The target is a DUF4298 domain-containing protein from Moraxella.

Target sequence: MLMSYASKQHHTVLNRLIEMQQLNDDIQAQTQQLKIMLKQIKQLQKQHARLDEFYQKEYQSLCLAYQNGDISEQDLDYVNEQAKTKGYSVLSEDGIWNVLIDAEQTQRALIKQLVNAL

Starting minibinder sequence: GKVELRIEISAVKDPSNVIIFEYYFPGKEIKKKGLEAPRNLYNAYKEFMRGLLPVNVKLEVEVSSPELEEKAKKMRERLERLAKKAVEASQ

Backbone model:
């Protein structure tokens, strides 16, 4: 047995430092991702306000235009293709509603989580 | 025929904190009101969310004649989906 008590204690200290170094580095990496997310949240808020304004001022008349044939199914297909949409049409029954509420709810959930951690 | 639609959105913890929308309209306006009522509900929801207040929504639809029931049913079902979403999202 070549390890003394002092050498074993030293090895235990180094293992603790390794663990804490990994934790330090992980926290740094996660903090950088949060900084990116803050920029994304600001952009989301601007986009949300623009879609909300469309919902308030334009959505209903365009839905009626679609219902009465002034906007055709082919027109919506063209719009969806040009926008490269992967979801529902903006003129769908629940599309904009769900997008606006989900974005707002997600931001509230982040606020609640951060408040609880502080 | 006529349609009567009532939407009540209120704070769960203070039911006297309530916003009520009442609509009385001819059957030919079902599609138009089916777009106006959701927007008003969304705007009321936003007011409650400024205070982080969970909400309840109560929805009542009545029609004056049987020929309007199918159109009113579609509108009611859409509003019920949106109301459920608002209630769940507020929590």
């Amino acid at each position: 047995m070549l390890m003394s008590y002092a050498s074993k204690q030293h090895h235990t200290v180094l293992n603790r430092l390794i663990e804490m170094q990994q934790l330090n580095d992980d926290i740094q990496a996660q903090t950088q991702q949060l900084k990116i997310m803050l920029k994304q949240i600001k952009q989301l808020q601007k986009q949300h306000a623009r879609l909300d304004e469309f919902y308030q001022k334009e959505y209903q008349s365009l839905c009626l235009a679609y219902q009465n044939g002034d906007i055709s199914e082919q027109d919506l297909d063209y719009v969806n293709e040009q926008a490269k949409t992967k979801g529902y049409s903006v003129l769908s029954e629940d599309g904009i509603w769900n997008v606006l509420i989900d974005a707002e709810q997600t931001q509230r959930a982040l606020i609640k989580q951060l408040v609880n951690a502080l | 025929g006529k349609v009567e639609l009532r939407i009540e959105i209120s704070a769960v913890k203070d039911p006297s904190n309530v916003i009520i929308f009442e609509y009385y309209f001819p059957g030919k306006e079902i599609k138009k009101k089916g777009l106006e009522a959701p927007r008003n509900l969304y705007n009321a929801y936003k007011e409650f969310m400024r205070g982080l207040l969970p909400v309840n929504v109560k929805l009542e639809v009545e029609v004056s004649s049987p020929e309007l029931e199918e159109k009113a049913k579609k509108m009611r079902e859409r509003l019920e989906r949106l109301a459920k979403k608002a209630v769940e999202a507020s929590q």

Nothing here rests on measurement; every structure and every effect on binding is a computed prediction.

With A89G in the binder's second helix, predicted binding is greatly diminished. A89 rests against the target's Q105, and its backbone hydrogen-bonds to the target's R108. The mutant cannot be placed on the target with confidence, so its contacts are unknown. Glycine removes the methyl group and favors a helix less than alanine does, and either change could matter. The starting design remains the running best.

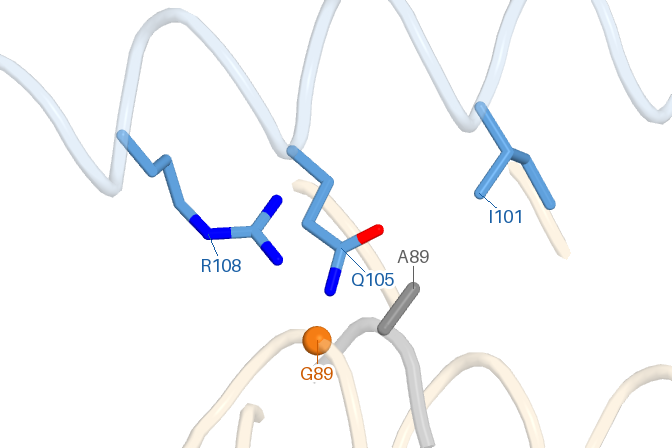
A89G overlaid on the earlier design's pose near the target's I101, Q105 and R108, with the old side chain gray, the new one orange and target residues blue. Here and below, any dashes link polar atoms that lie close in one sampled model; a bond that most other predictions lack is treated as absent in the text.

The predicted effect of Y42H, in the first helix, is severely detrimental. Y42 hydrogen-bonds to the target's D52 and lies against D52, Y55, W97, L100 and I101, a largely hydrophobic patch with an acid at its edge. Tyrosine suits both features, offering a broad ring and a hydroxyl. The histidine mutant has no reliable pose, plausibly because its smaller, more polar side chain serves this patch poorly.

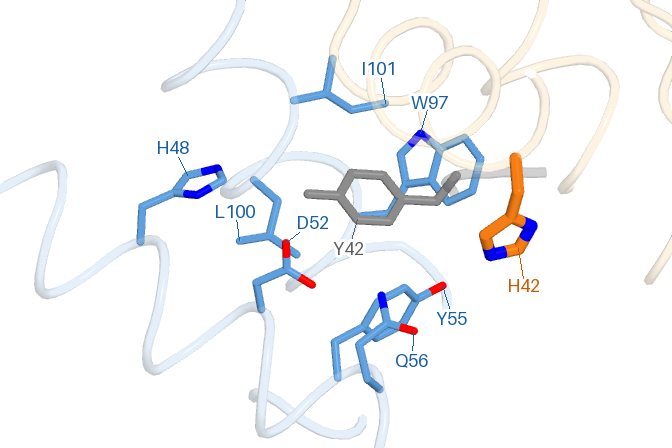
Y42H overlaid on the earlier design's pose, among the target's D52, Y55, W97, L100 and I101.

The R39Q mutant is modelled as a far worse binder than the running best. From the first helix, R39 stretches along the target's Y55, Q56 and Q60, hydrogen-bonding to the backbone of Q56 and to Q60. Glutamine can also donate hydrogen bonds, but it is shorter and uncharged, and no dependable complex emerges. Arginine's reach and polar tip may be needed together.

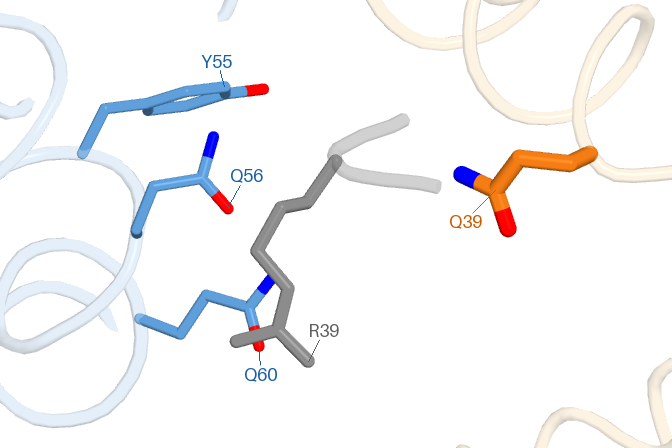
R39Q overlaid on the earlier design's pose, beside the target's Y55, Q56 and Q60.

R39N is expected to weaken binding sharply as well. Asparagine carries the same amide as glutamine on an even shorter side chain, and the mutant's position on the target is again uncertain. An amide alone seems unable to replace what arginine offers the target's Y55, Q56 and Q60. Neither substitution is kept.

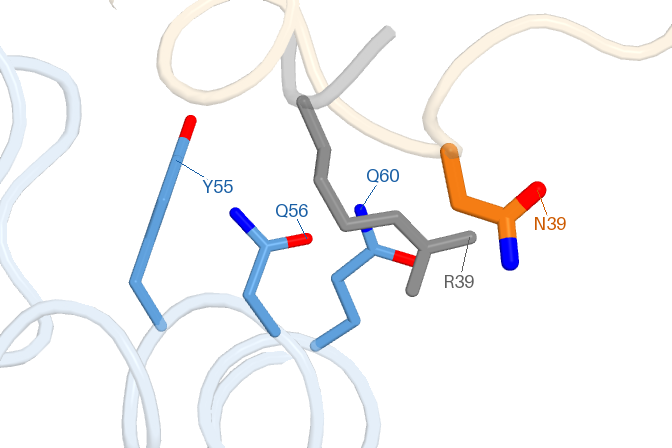
R39N overlaid on the earlier design's pose, with the target's Y55, Q56 and Q60.

In the presence of K74R, in the second helix, modelled binding appears essentially unaffected. K74 forms a salt bridge with E93 in a target loop, whereas R74 keeps the positive charge but makes no lasting contact. That bridge probably contributes little, perhaps because the binder's R78 and R81 also engage E93. The running best keeps its lysine.

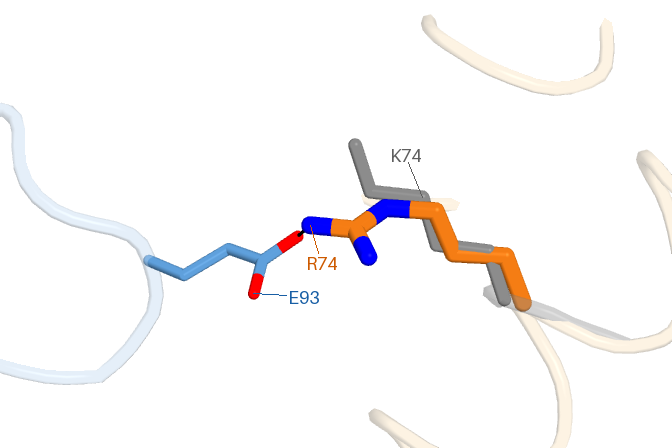
K74R near the target's E93.

The combined effect of L82M and S90Y, both in the second helix, is predicted to be detrimental. L82 sits against the target's D94 and W97, while S90 only grazes the target's R108. The mutant yields no trustworthy pose. Flexible methionine may fit the tryptophan less well than leucine, or tyrosine may be too bulky at position 90, but the pair does not show which is responsible.

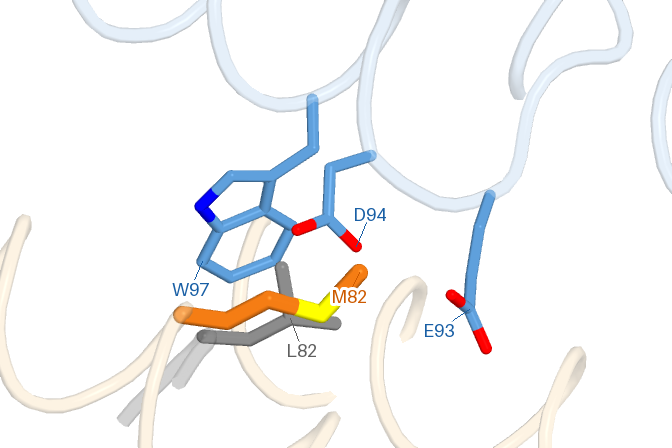
L82M with the target's E93, D94 and W97.

The mutant carrying R78E and A89V is predicted to be a much worse binder than the running best. R78, in the second helix, lies along the target's E93, hydrogen-bonds to its backbone and forms a salt bridge with D94. Glutamate would face these acids with a like charge, while valine brings a branched, less helix-friendly side chain to the spot where A89 meets the target's Q105. Either could explain why no convincing complex forms.

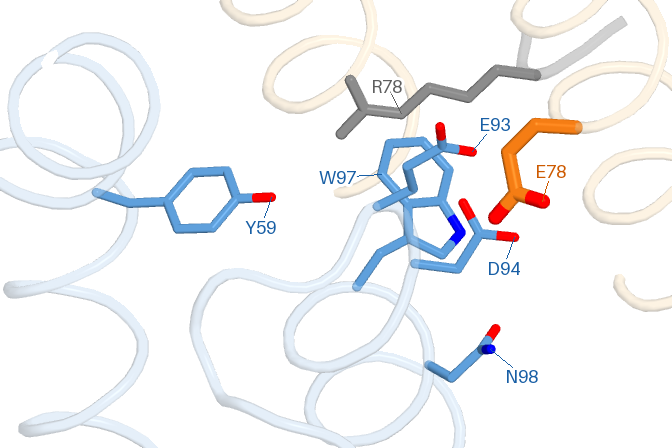
R78E overlaid on the earlier design's pose, near the target's E93, D94 and W97.

L35F, in the first helix, is expected to weaken binding. L35 nestles against the target's Q60, C63 and L64, with a backbone hydrogen bond to Q60. Phenylalanine is also hydrophobic, yet the mutant has no well-defined pose. The likely difficulty is shape, since a rigid, flat ring may not fit where a branched leucine does. The starting design is still the running best.

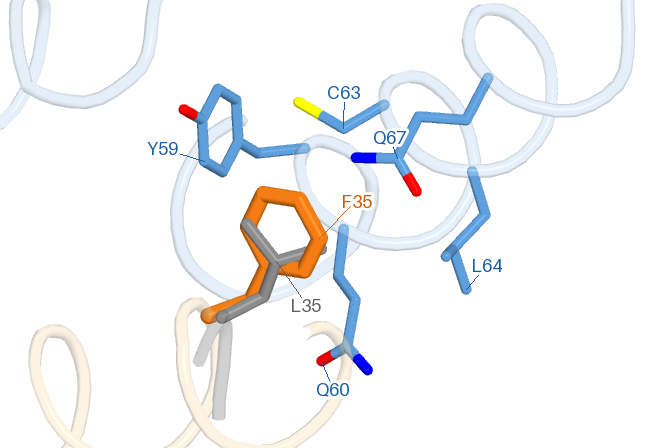
L35F beside the target's Q60, C63 and L64.

With L52W, in a binder loop, predicted binding is enhanced. L52 touches only the target's R108, while W52 spreads across R108, I111 and K112. A broad indole plausibly suits this surface, which combines an isoleucine with the long carbon stems of basic side chains. The target's R108 loses its contacts with the binder's Y45 and A89 and exchanges packing against the binder's M49 for a backbone hydrogen bond. This mutant becomes the running best.

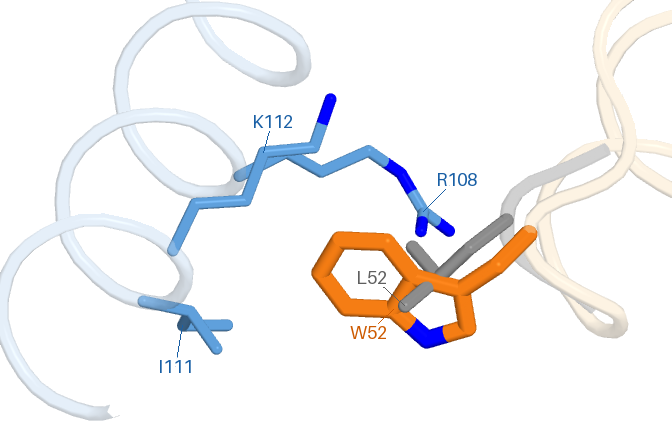
L52W with the target's R108, I111 and K112.

The predicted effect of K31F and K32E together, in the first helix, is favorable. K31 meets only the target's Q67, whereas F31 also covers C63 and L64, a nonpolar patch suited to an aromatic ring. K32 has a backbone hydrogen bond to the target's Q60 and leans on L64, but E32 merely brushes Q60. The ring is an appealing explanation, although this mutant cannot separate it from the charge reversal next door. Both substitutions join L52W in the running best.

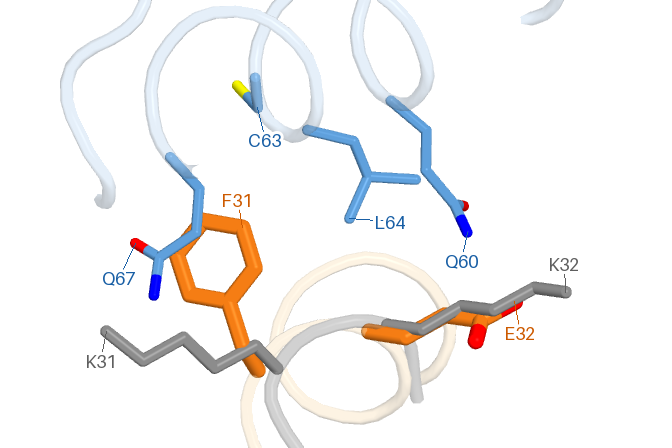
K31F and K32E near the target's Q60, C63, L64 and Q67.

The Y42S mutant is modelled as a worse binder than the running best and is set aside. Serine touches only the target's W97, giving up tyrosine's hydrogen bond to D52 and its packing with D52, Y55, L100 and I101. The binder's Y45 also loses its hold on the target's I101 and E104. As with histidine, a smaller side chain seems unable to span this patch. The milder drop need not mean that serine suits it better, because the two were tried in different backgrounds.

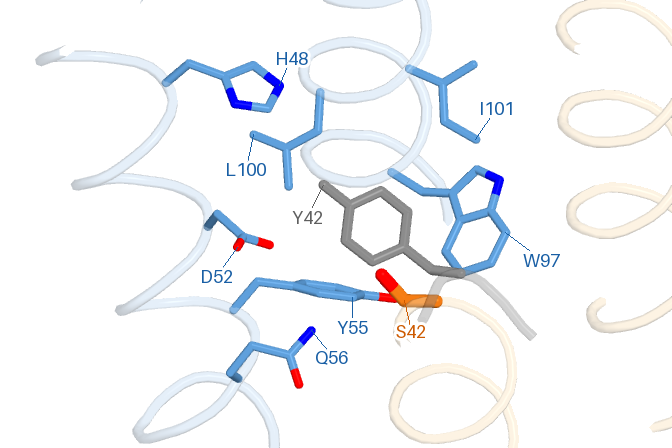
Y42S among the target's D52, Y55, W97, L100 and I101.

P38G, in the first helix, is expected to leave binding about as it is. P38 rests on the target's W97, while G38 has only a glancing contact with Y55. Elsewhere, the binder's E32 gains a backbone hydrogen bond to the target's Q60, and the binder's R78 and L82 lose contact with the target's D94. The proline's packing appears dispensable, but the substitution is not carried forward.

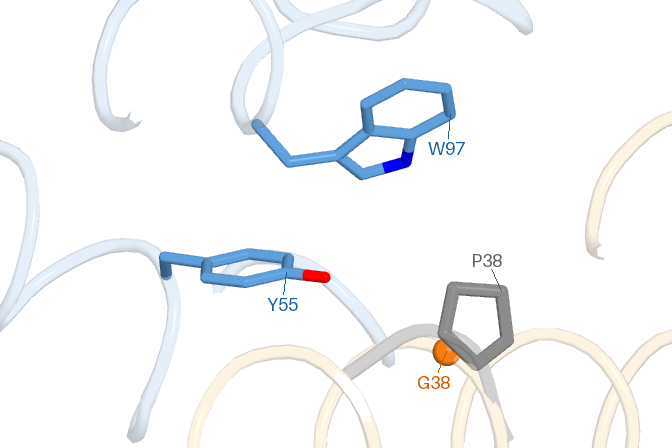
P38G with the target's Y55 and W97.

In the presence of R39W and N43F, both in the first helix, predicted binding is diminished. W39 lies along the target's Y55, Q56 and Q60 and hydrogen-bonds to the backbone of Y55, but lacks arginine's hydrogen bond to Q60. F43 trades asparagine's hydrogen bond to the target's Q56 for packing against Y55 and Q56. These glutamines may prefer polar partners to added aromatic surface, though neither substitution can be blamed alone.

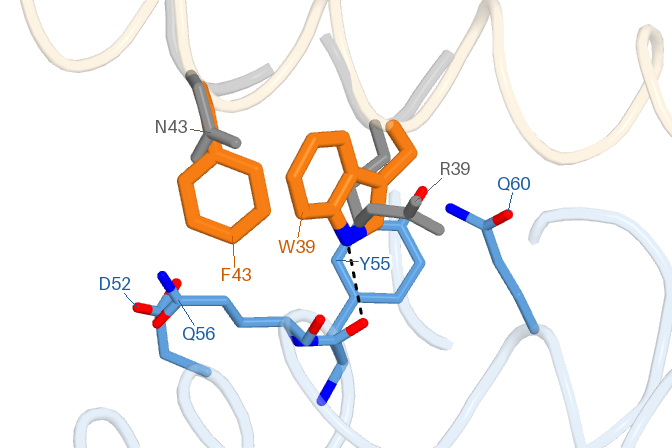
R39W and N43F beside the target's Y55, Q56 and Q60.

The computed effect of F31H is detrimental. F31 covers the target's C63, L64 and Q67, while H31 reaches only Q67, much as the original lysine does. Because E32 is unchanged, this mutant isolates position 31 and supports the inference that a hydrophobic ring is valuable over C63 and L64. The running best retains F31.

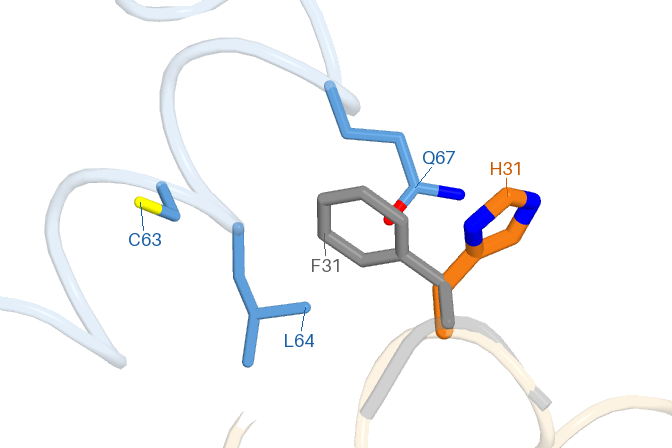
F31H near the target's C63, L64 and Q67.

The A86K mutant is predicted to be a far worse binder than the running best. A86, in the second helix, makes only faint contact with the target's W97, and the lysine mutant has no credible pose. So slight a contact does not explain the result. A long, charged side chain may crowd the interface or disturb the binder's own packing.

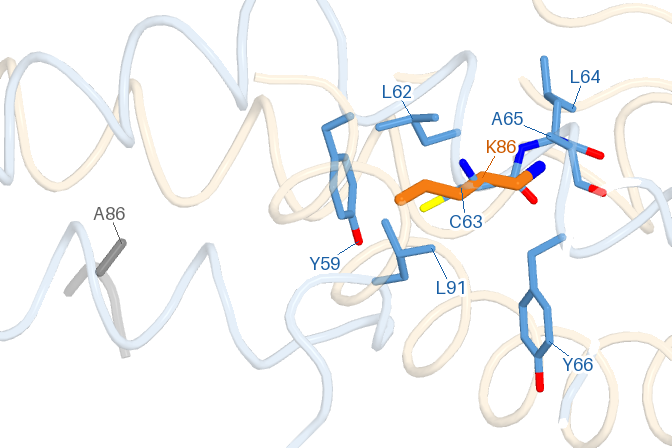
A86K overlaid on the earlier design's pose, with target residues including Y59, C63, L64 and Y66.

P38S is expected to improve binding. Like glycine, serine gives up proline's contact with the target's W97 and only skims Y55, so its own contacts do not explain the gain. Elsewhere, the binder's R78 gains a hydrogen bond to the target's Y59, and the binder's R81 settles against the target's D94. Serine may relieve proline's constraint on the helix without adding as much flexibility as glycine, which would fit both results. This mutant becomes the running best.

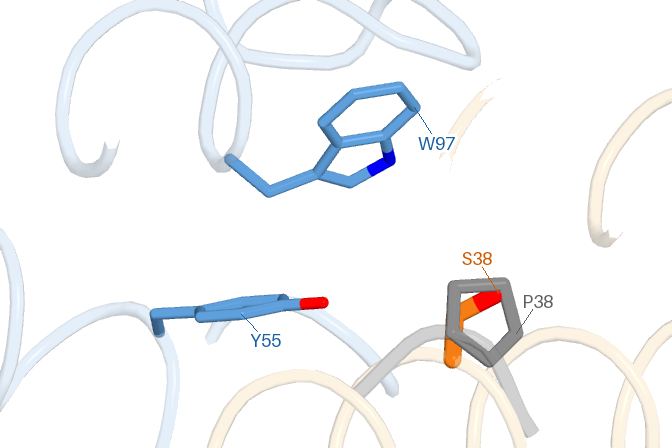
P38S with the target's Y55 and W97.

With K46R, in the first helix, modelled binding appears little changed. K46 forms a salt bridge with the target's D52. R46 keeps it and also bridges to and lies against the target's E104, while the binder's Y42 loses its packing with D52. Either basic residue seems adequate here, and an extra salt bridge need not bring a net gain. The running best keeps K46.

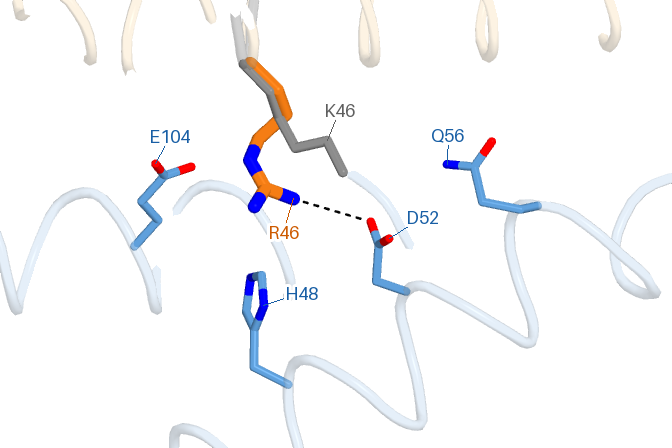
K46R near the target's D52 and E104.

The predicted effect of E36N with R50W, both in the first helix, is detrimental. Position 36 hardly reaches the target's Q60 with either side chain. R50 only grazes the target's R108, whereas W50 lies against E104. The binder's Y42 meanwhile exchanges its hydrogen bond and packing with the target's D52 for similar contacts with E104. That rearrangement may be costly, but it cannot be assigned to one substitution, and neither is kept.

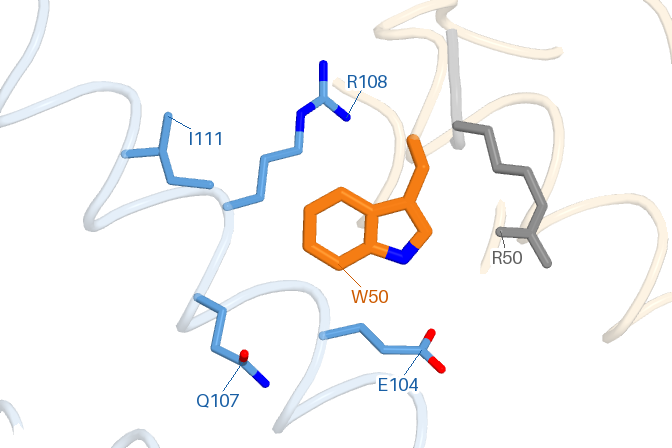
R50W near the target's E104, R108 and I111.

The best design overall carries K31F, K32E, P38S and L52W. It is predicted to bind far better than the starting design, with a confidently modelled interface.

Final sequence: GKVELRIEISAVKDPSNVIIFEYYFPGKEIFEKGLEASRNLYNAYKEFMRGWLPVNVKLEVEVSSPELEEKAKKMRERLERLAKKAVEASQ

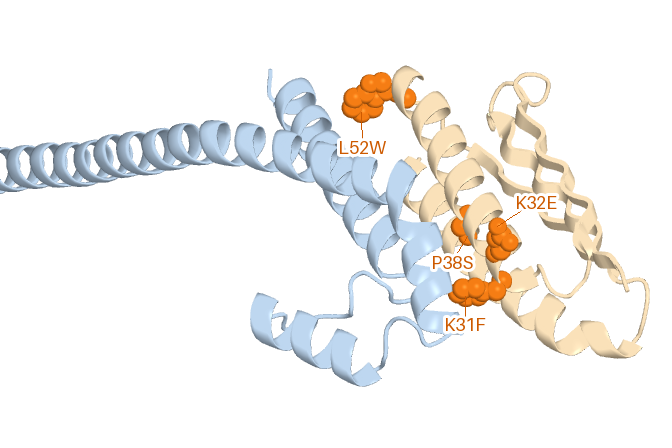
The whole final complex, with the target pale blue, the binder pale orange and side chains that differ from the start as orange spheres.

For this target, the predictions favor a tyrosine at binder position 42, covering the target's Y55, L100 and I101 while hydrogen-bonding to D52. They favor arginine at 39 along the target's Y55, Q56 and Q60, and either lysine or arginine at 46 opposite D52. Large hydrophobic rings do well on the flanks, with phenylalanine at 31 over the target's C63 and L64 and tryptophan at 52 over R108, I111 and K112. Leucine is preferred to phenylalanine at 35, and serine to proline or glycine at 38.

On the second helix, the favored design keeps small alanines at 86 and 89, leucine at 82 against the target's W97, and basic residues at 78, 81 and 85 facing the acidic region of E93, D94 and D102. The individual roles of 78, 81, 82 and 85 are less certain, since none is changed alone.

The predictions argue against smaller side chains at 39 and 42, histidine at 31, lysine at 86 and glycine at 89. They also caution against adding aromatic bulk indiscriminately: it helps where there is nonpolar surface to cover, while mutants that add it beside the target's Q56 or E104 fare worse.